Q: A lone histidine sits among the helix and loop residues of this site. The target is a bacterial relaxase/mobilization nuclease domain-containing protein, possibly just one domain of it, and the binder is a 64-residue minibinder.

The target sequence is MIVKFFNQGKNLNNLGPVRYLLGKEFEREGAILERGSPEVTESLIHSCDYKTKYTSGCLSFTEPLEHFTRSELEYLMDDFEKALLPGLDKSDYDCLWVTHTDKGRLELNFVVPRINLRTGKQLNVYYHAKDESRIDAWKKIQNITFGLHDPDDPANQRQIERNAQYMPESIKASKES

The starting binder is MSKALKRAYKNFPEFLRRLRKKGYEVTVEEVFFLMKLIAKHKKIDIEDITLEDLEEYYNKYIKQ

The two are predicted to dock like this:
Amino acid sequence: MIVKFFNQGKNLNNLGPVRYLLGKEFEREGAILERGSPEVTESLIHSCDYKTKYTSGCLSFTEPLEHFTRSELEYLMDDFEKALLPGLDKSDYDCLWVTHTDKGRLELNFVVPRINLRTGKQLNVYYHAKDESRIDAWKKIQNITFGLHDPDDPANQRQIERNAQYMPESIKASKES
Amino acid sequence: MSKALKRAYKNFPEFLRRLRKKGYEVTVEEVFFLMKLIAKHKKIDIEDITLEDLEEYYNKYIKQ
């Protein structure tokens, strides 16, 4: 499993993050609403007066949805929220979770409006230079705990490098981008 | 989005915070539900909803 954070406003087809995940009328095939209310999350995003109104991303798995029990999915969502939003109670924030399966593998997508519901102030959800190490450590723990494939594990990369010993430099560079 | 729509959405988290400060046990989903219900029943725009409207409807539809 890897953790991805998306750039705001890009690749959303002018729909915003919620309708991009669920469809314009919440009709997207292969999308499963796991947690939260789409209308609430949209309204909280629209309540923000600042430029960066939400943080979104996914837990991207090589494993299919059927690999996971309901309890495992609930744990992953709960524990990720604790890692992403340390020191907050669940009542202090909103987090929408949407599963995508259209690629034959699990993607657990999340959307967090950047508002603290207790204080009414802007919420700092993720800043790469500050938070990367905490999120990376969380990811590594989950991959060991659940026996998940980690593409960033040096052992997995070491096998790829041995198989790539005859690869041209241009092919190797394009795979890394 | 119009300035009026932005102002209505801005009031949503403020209403939640003000209700909680007054001692109401309310979720963000419940406040959203009440705001939609008030707008429908009173035939007003969401931006015209008051805290007093929310307190009235909370006591009628949530506290029961």

What are the comparisons based on?

A: Every structure and every shift in binding is computed from a model of the interface, and none is measured. Each mutant is made from the current lead, the best design so far, and compared with it.

Q: Binder Lys6, on the first helix, only grazes target His46. Assume leucine in place of Lys6. Is binding predicted to drop?

A: No, it is predicted to stay about level. Leu6 rests against target Glu42 and His46, while binder Met1 loses His46, so the changes may offset each other. The starting design remains the current lead.

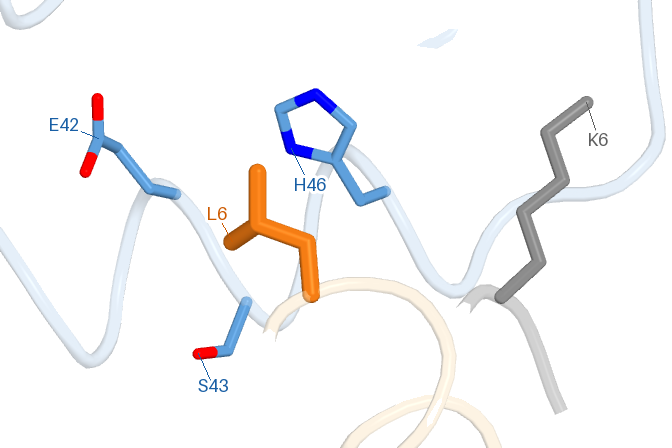
Leucine in place of binder Lys6, with the old side chain gray, the new one orange, and target Glu42, Ser43 and His46 blue. These views use one predicted model apiece and draw its polar contacts as dashes; a bond that most other predictions lack is treated as absent in the text.

Q: Binder Arg20, farther along that helix, hydrogen-bonds to the backbone of target Ser91. Gain, loss or no change from valine in place of Arg20?

A: A large predicted loss, with no reliable bound arrangement. Valine is short and its side chain cannot donate a hydrogen bond, so an anchor is probably lost. Arg20 stays.

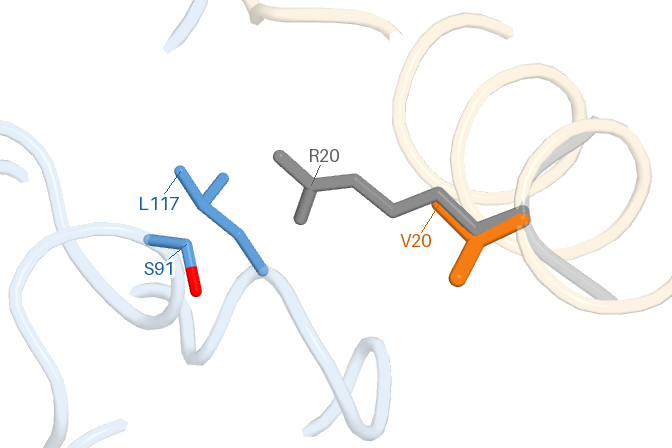
Valine in place of binder Arg20, with target Ser91 and Leu117.

Q: Could glutamine in place of Arg20, the partner of target Ser91, boost binding alongside serine in place of Thr27, a binder loop residue with no steady contact?

A: No, predicted binding falls sharply, and the pair is dropped. The binder's placement becomes uncertain. Glutamine can donate hydrogen bonds but may lack arginine's reach or charge, though the serine's effect is not separated.

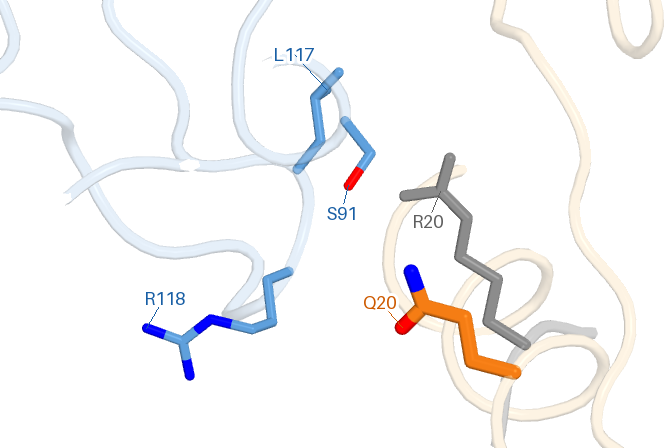
Glutamine in place of binder Arg20, with target Ser91, Leu117 and Arg118.

Q: Binder Tyr9 lies against target Ser43 and Ser47, Arg17 against target Arg118 and Thr119, and Glu29 near the similarly charged target Asp94. Is there any cause for worry in lysine in place of Tyr9, tyrosine in place of Arg17 and glycine in place of Glu29?

A: Yes, binding is predicted to worsen greatly, so none is kept. No dependable complex emerges. Replacing two contacting side chains and putting flexible glycine in a helix could each contribute.

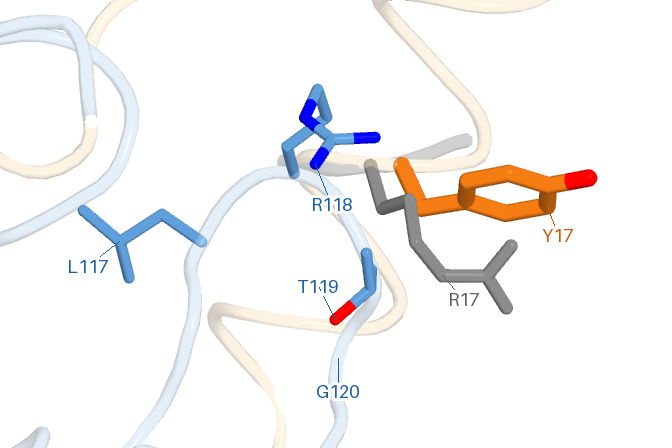
Tyrosine in place of binder Arg17, with target Leu117, Arg118, Thr119 and Gly120.

Q: Binder Phe12 touches target Val40, Ser43 and Leu44, while Phe32, on the second helix, touches target Glu39, Val40 and Ser43. Is methionine in place of Phe12, with tyrosine in place of Phe32, neutral for binding?

A: No, it is predicted to be strongly beneficial, and this mutant becomes the current lead. Met12 meets target Leu44, and Tyr32 meets target Glu39 and Val40. Binder Lys6 gains a salt bridge to target Glu42, while binder Lys36 loses its bridge to Glu39. Flexible methionine may let the helices settle differently, but neither mutation can take sole credit.

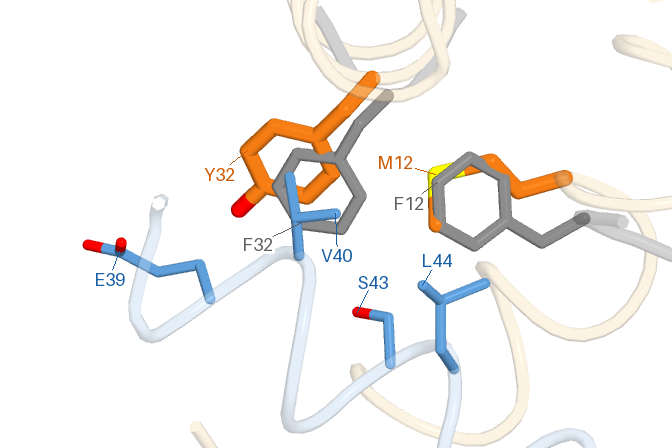
Methionine in place of binder Phe12 and tyrosine in place of Phe32, with target Glu39, Val40, Ser43 and Leu44.

Q: Binder Met1 now touches target Glu39, and Glu29 is still near target Asp94. Any binding penalty from tyrosine in place of Met1 and phenylalanine in place of Glu29?

A: Yes, a heavy predicted penalty, so the current lead holds. The model cannot place this mutant with confidence. Any relief of charge repulsion seems outweighed, perhaps because one of the rings fits poorly.

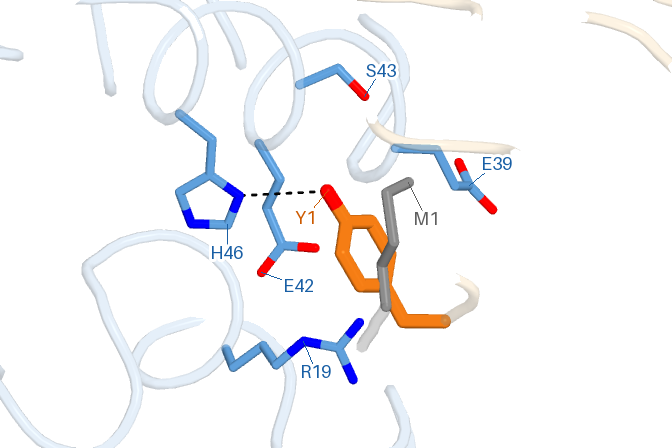
Tyrosine in place of binder Met1, with target Arg19, Glu39, Glu42, Ser43 and His46.

Q: Binder Lys6 contacts target Glu42 and His46, Arg17 lies along the target loop from Leu117 to Gly120, and Glu29 neighbors target Asp94. Assume arginine in place of Lys6, lysine in place of Arg17 and alanine in place of Glu29. Is binding predicted to drop?

A: Yes, steeply, and the mutant is set aside. No clear binding mode remains. Both positive charges survive, which suggests that side-chain shape matters or that Glu29 is more useful than it looks.

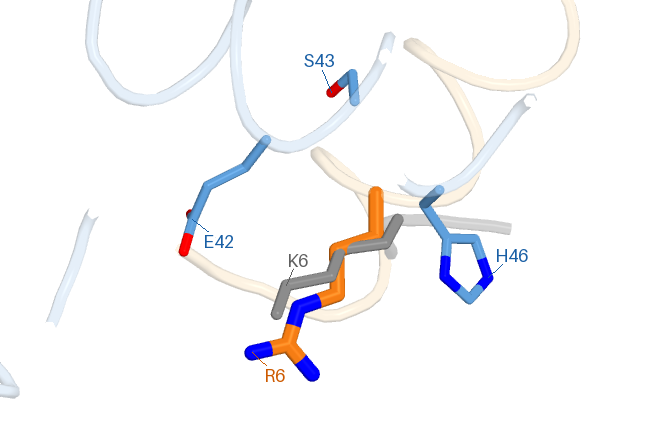
Arginine in place of binder Lys6, with target Glu42, Ser43 and His46.

Q: Binder Lys3 brushes target His46, Lys6 bridges to target Glu42, and Arg20 bonds to target Ser91. Gain, loss or no change from arginine in place of Lys3, leucine in place of Lys6 and tyrosine in place of Arg20?

A: A large predicted loss, and nothing carries forward. There is no trustworthy complex to inspect, but removing Arg20 is a plausible cause, since replacing it alone is already damaging.

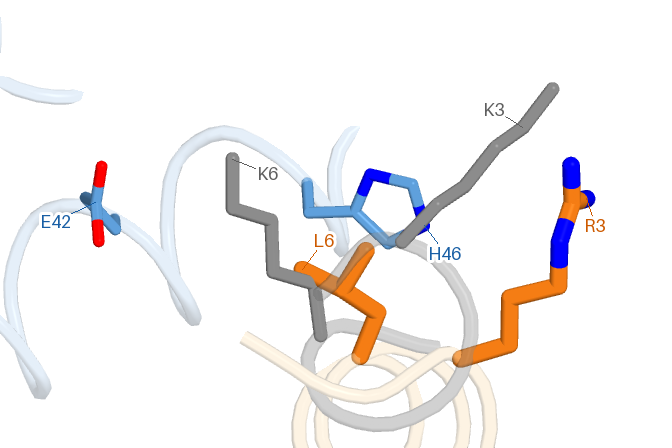
Arginine in place of binder Lys3 and leucine in place of Lys6, with target Glu42 and His46.

Q: Binder Lys10 touches target Ser47 and forms a salt bridge with target Asp49, while Arg17 follows the loop around target Arg118. Could tyrosine in place of Lys10 and serine in place of Arg17 boost binding?

A: No, they are expected to reduce it greatly, and both are discarded. The docking becomes uncertain. Tyrosine lacks the positive charge, and serine is probably too short to span the loop, so either could be responsible.

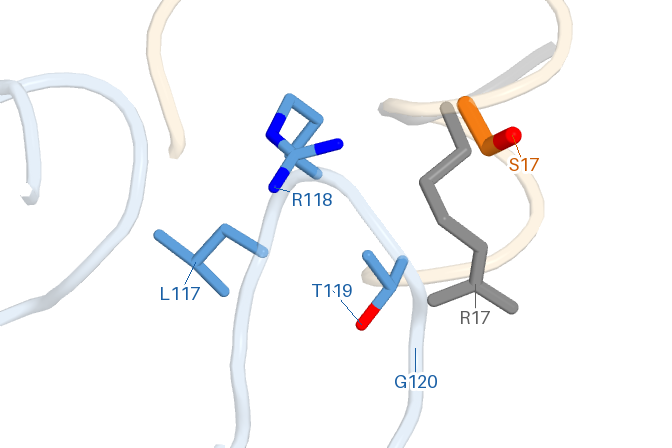
Serine in place of binder Arg17, with target Leu117, Arg118, Thr119 and Gly120.

Q: Binder Glu29 sits near target Asp94, and Tyr32 covers target Glu39 and Val40. Should glutamine in place of Glu29 and arginine in place of Tyr32 concern me, or not?

A: They should, as modelled binding is far worse. The current lead stands. The mutant finds no convincing position on the target, perhaps because arginine covers Val40 less well than an aromatic ring, though the glutamine may contribute.

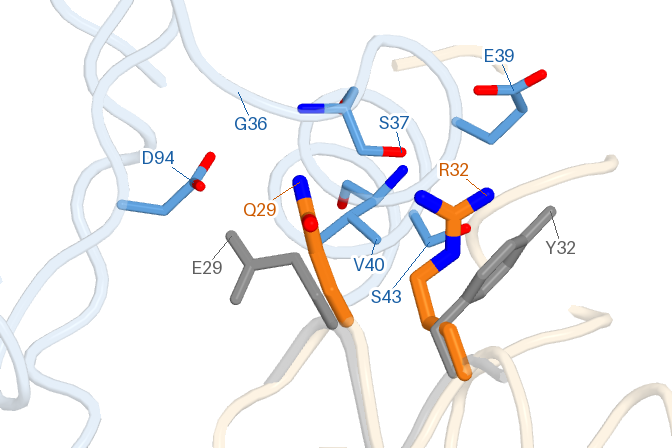
Glutamine in place of binder Glu29 and arginine in place of Tyr32, with target Glu39, Val40, Ser43 and Asp94.

Q: Binder Lys6 pairs with target Glu42, Met12 touches target Leu44, and Pro13 touches target Leu44, Ser47 and Ile115. Is it neutral to put tyrosine in place of Lys6 and glutamate in place of both Met12 and Pro13?

A: No, it is predicted to be highly detrimental, and the mutant is dropped. Its contacts cannot be assigned reliably. Two negative charges against a hydrophobic patch are probably costly, and tyrosine cannot keep the salt bridge.

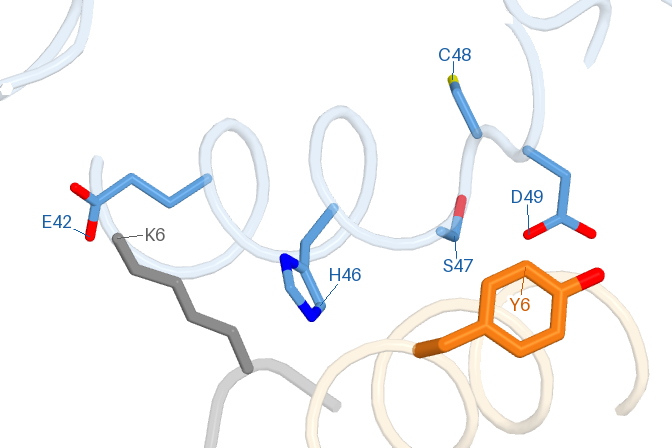
Tyrosine in place of binder Lys6, with target Glu42, His46, Ser47, Cys48 and Asp49.

Q: Binder Met1 touches target Glu39, Asn11 has no steady partner, and Val28 nestles against target Val40, Leu44 and Leu117. Any penalty from valine in place of Met1, aspartate in place of Asn11 and isoleucine in place of Val28?

A: Yes, a large computed penalty, leaving the current lead unchanged. Val1 and Asp11 make no lasting contact, and Ile28 keeps the same partners. The contacts do not explain a loss this large.

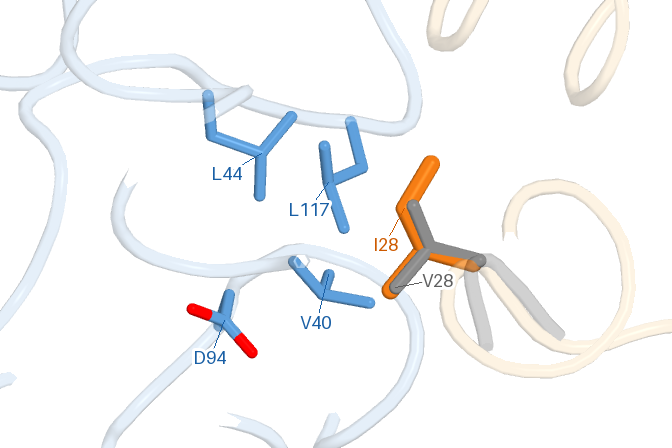
Isoleucine in place of binder Val28, with target Val40, Leu44, Asp94 and Leu117.

Q: Binder Pro13 sits within the first helix, against target Leu44, Ser47 and Ile115. Assume valine in place of Pro13. Is binding predicted to drop?

A: No, it is predicted to rise, making this the current lead. Val13 touches target Ile115. Binder Lys6 leaves target Glu42 for a hydrogen bond to the Cys48 backbone and a salt bridge with Asp49, and binder Met1 returns to target His46. Valine supplies the backbone NH that proline lacks, so it may steady the helix while keeping the contact hydrophobic.

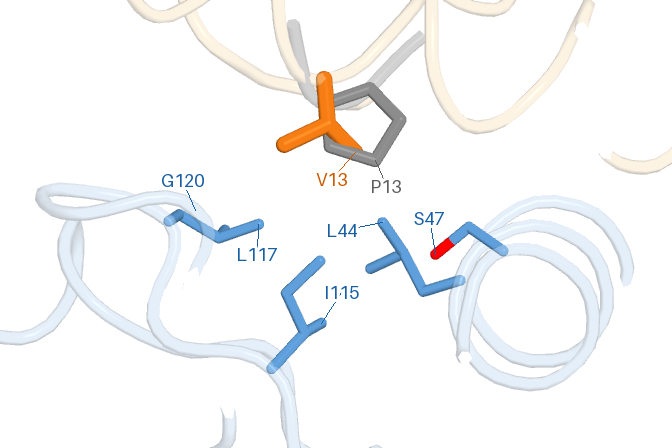
Valine in place of binder Pro13, with target Leu44, Ser47, Ile115 and Leu117.

Q: Binder Arg20 still bonds to target Ser91, and Val28 faces target Val40, Leu44 and Leu117. Gain, loss or no change from threonine in place of Arg20 and leucine in place of Val28?

A: A severe predicted loss, so neither is adopted. The bound geometry is unresolved. Threonine probably cannot reach target Ser91, and leucine may also crowd the hydrophobic patch.

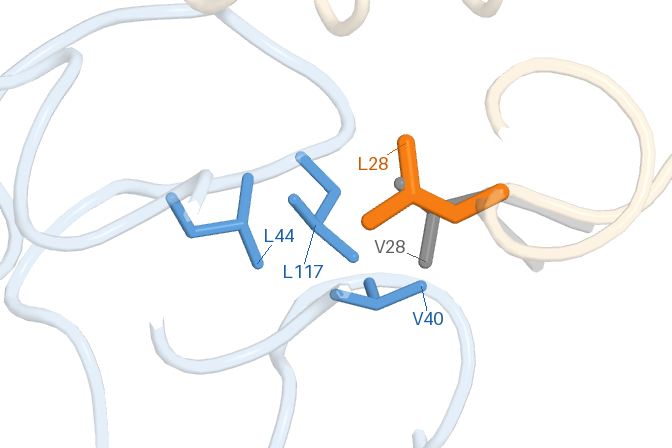
Leucine in place of binder Val28, with target Val40, Leu44 and Leu117.

Q: Binder Lys43 lies in a loop, without a steady target contact. Could glycine in place of Lys43 boost binding?

A: No, predicted binding stays about level, and the current lead keeps its lysine. Gly43 makes no steady contact either, which probably explains the indifference.

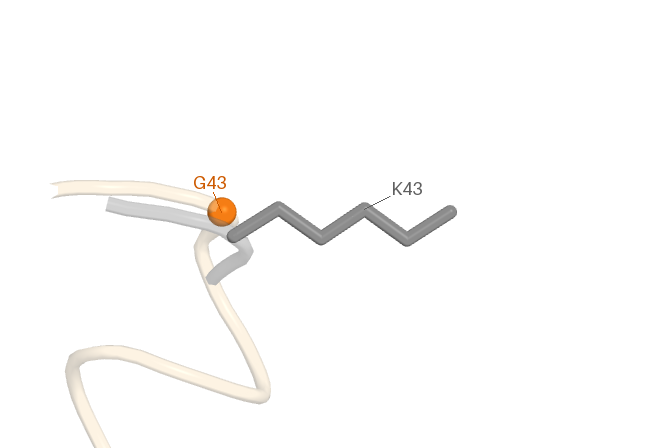
Glycine in place of binder Lys43, with no target residue close enough to draw.

Q: In the current lead, binder Lys10 touches target Ser47 and bridges to Asp49, and binder Lys36 again bridges to target Glu39. Need I worry about glutamate in place of Lys10 and glutamine in place of Lys36?

A: Yes, binding is predicted to be much weaker, so both lysines stay. Neither new residue holds a contact, and binder Lys6 loses its links to target Cys48 and Asp49. Stripping positive partners from these acidic target residues is the likely cause.

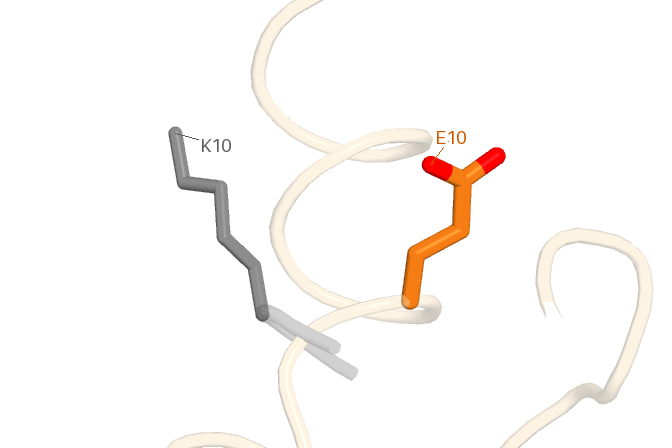
Glutamate in place of binder Lys10, with no target residue close enough to draw.

Q: Binder Met1 touches target His46, Tyr32 touches target Glu39, Val40 and Ser43, and Glu52, on the binder's third helix, has no steady contact. Are serine in place of Met1, phenylalanine in place of Tyr32 and lysine in place of Glu52 neutral together?

A: No, they are predicted to be beneficial, and all three carry forward. Phe32 keeps tyrosine's partners, Ser1 and Lys52 have no steady ones, and binder Met12 loses target Leu44. These contacts neither explain the gain nor single out a mutation.

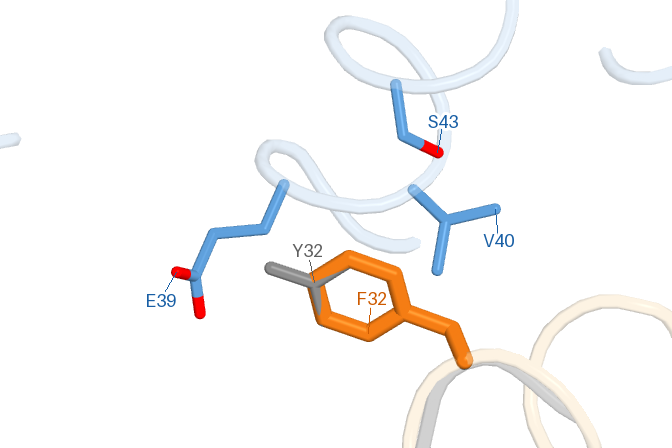
Phenylalanine in place of binder Tyr32, with target Glu39, Val40 and Ser43.

Q: Which design is best overall?

A: That last mutant, whose sequence is SSKALKRAYKNMVEFLRRLRKKGYEVTVEEVFFLMKLIAKHKKIDIEDITLKDLEEYYNKYIKQ

It differs from the start by Ser1, Met12, Val13 and Lys52, with position 32 back to phenylalanine. Its interface is modelled with confidence, and its predicted binding is far better than the starting design's.

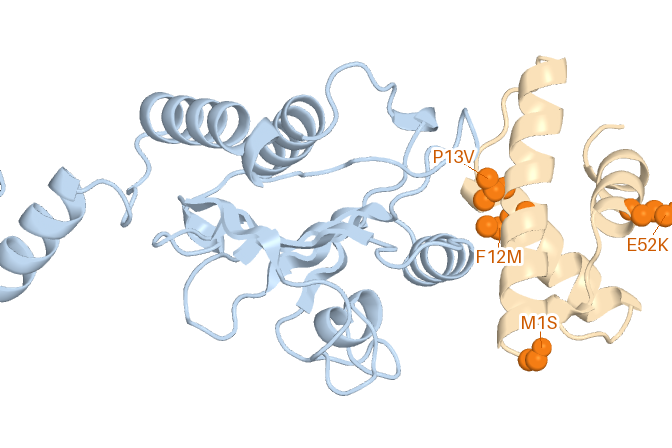
The whole final complex, with the target pale blue, the binder pale orange and the side chains that differ from the start as orange spheres.

Q: What does this target want from a binder?

A: The predictions favor a hydrophobic center with a positively charged rim. In the center, compact binder Val13 and Val28 together cover target Val40, Leu44, Ile115 and Leu117, while aromatic binder Tyr9 and Phe32 lie along the target helix from Glu39 to Ser47. Binder Met12 arrives with a large gain, but its own role is unclear.

At the rim, they favor long arginines that reach the target's backbone, binder Arg17 to target Arg118 and Thr119, and binder Arg20 to target Ser91. They also favor binder Lys10 and Lys36 opposite target Asp49 and Glu39, with binder Lys6 reaching the backbone of target Cys48. The cleanest evidence is for Arg20 and Val13, where single mutations isolate the effect.

The predictions argue against replacing Arg20 or leaving proline at position 13. More tentatively, since these mutations come in groups, they argue against replacing Arg17, putting charges in the center, enlarging Val28 or removing the salt-bridging lysines. Even binder Glu29, despite its like-charged target neighbor, is no easy fix, as every combination that replaces it is predicted to bind far worse.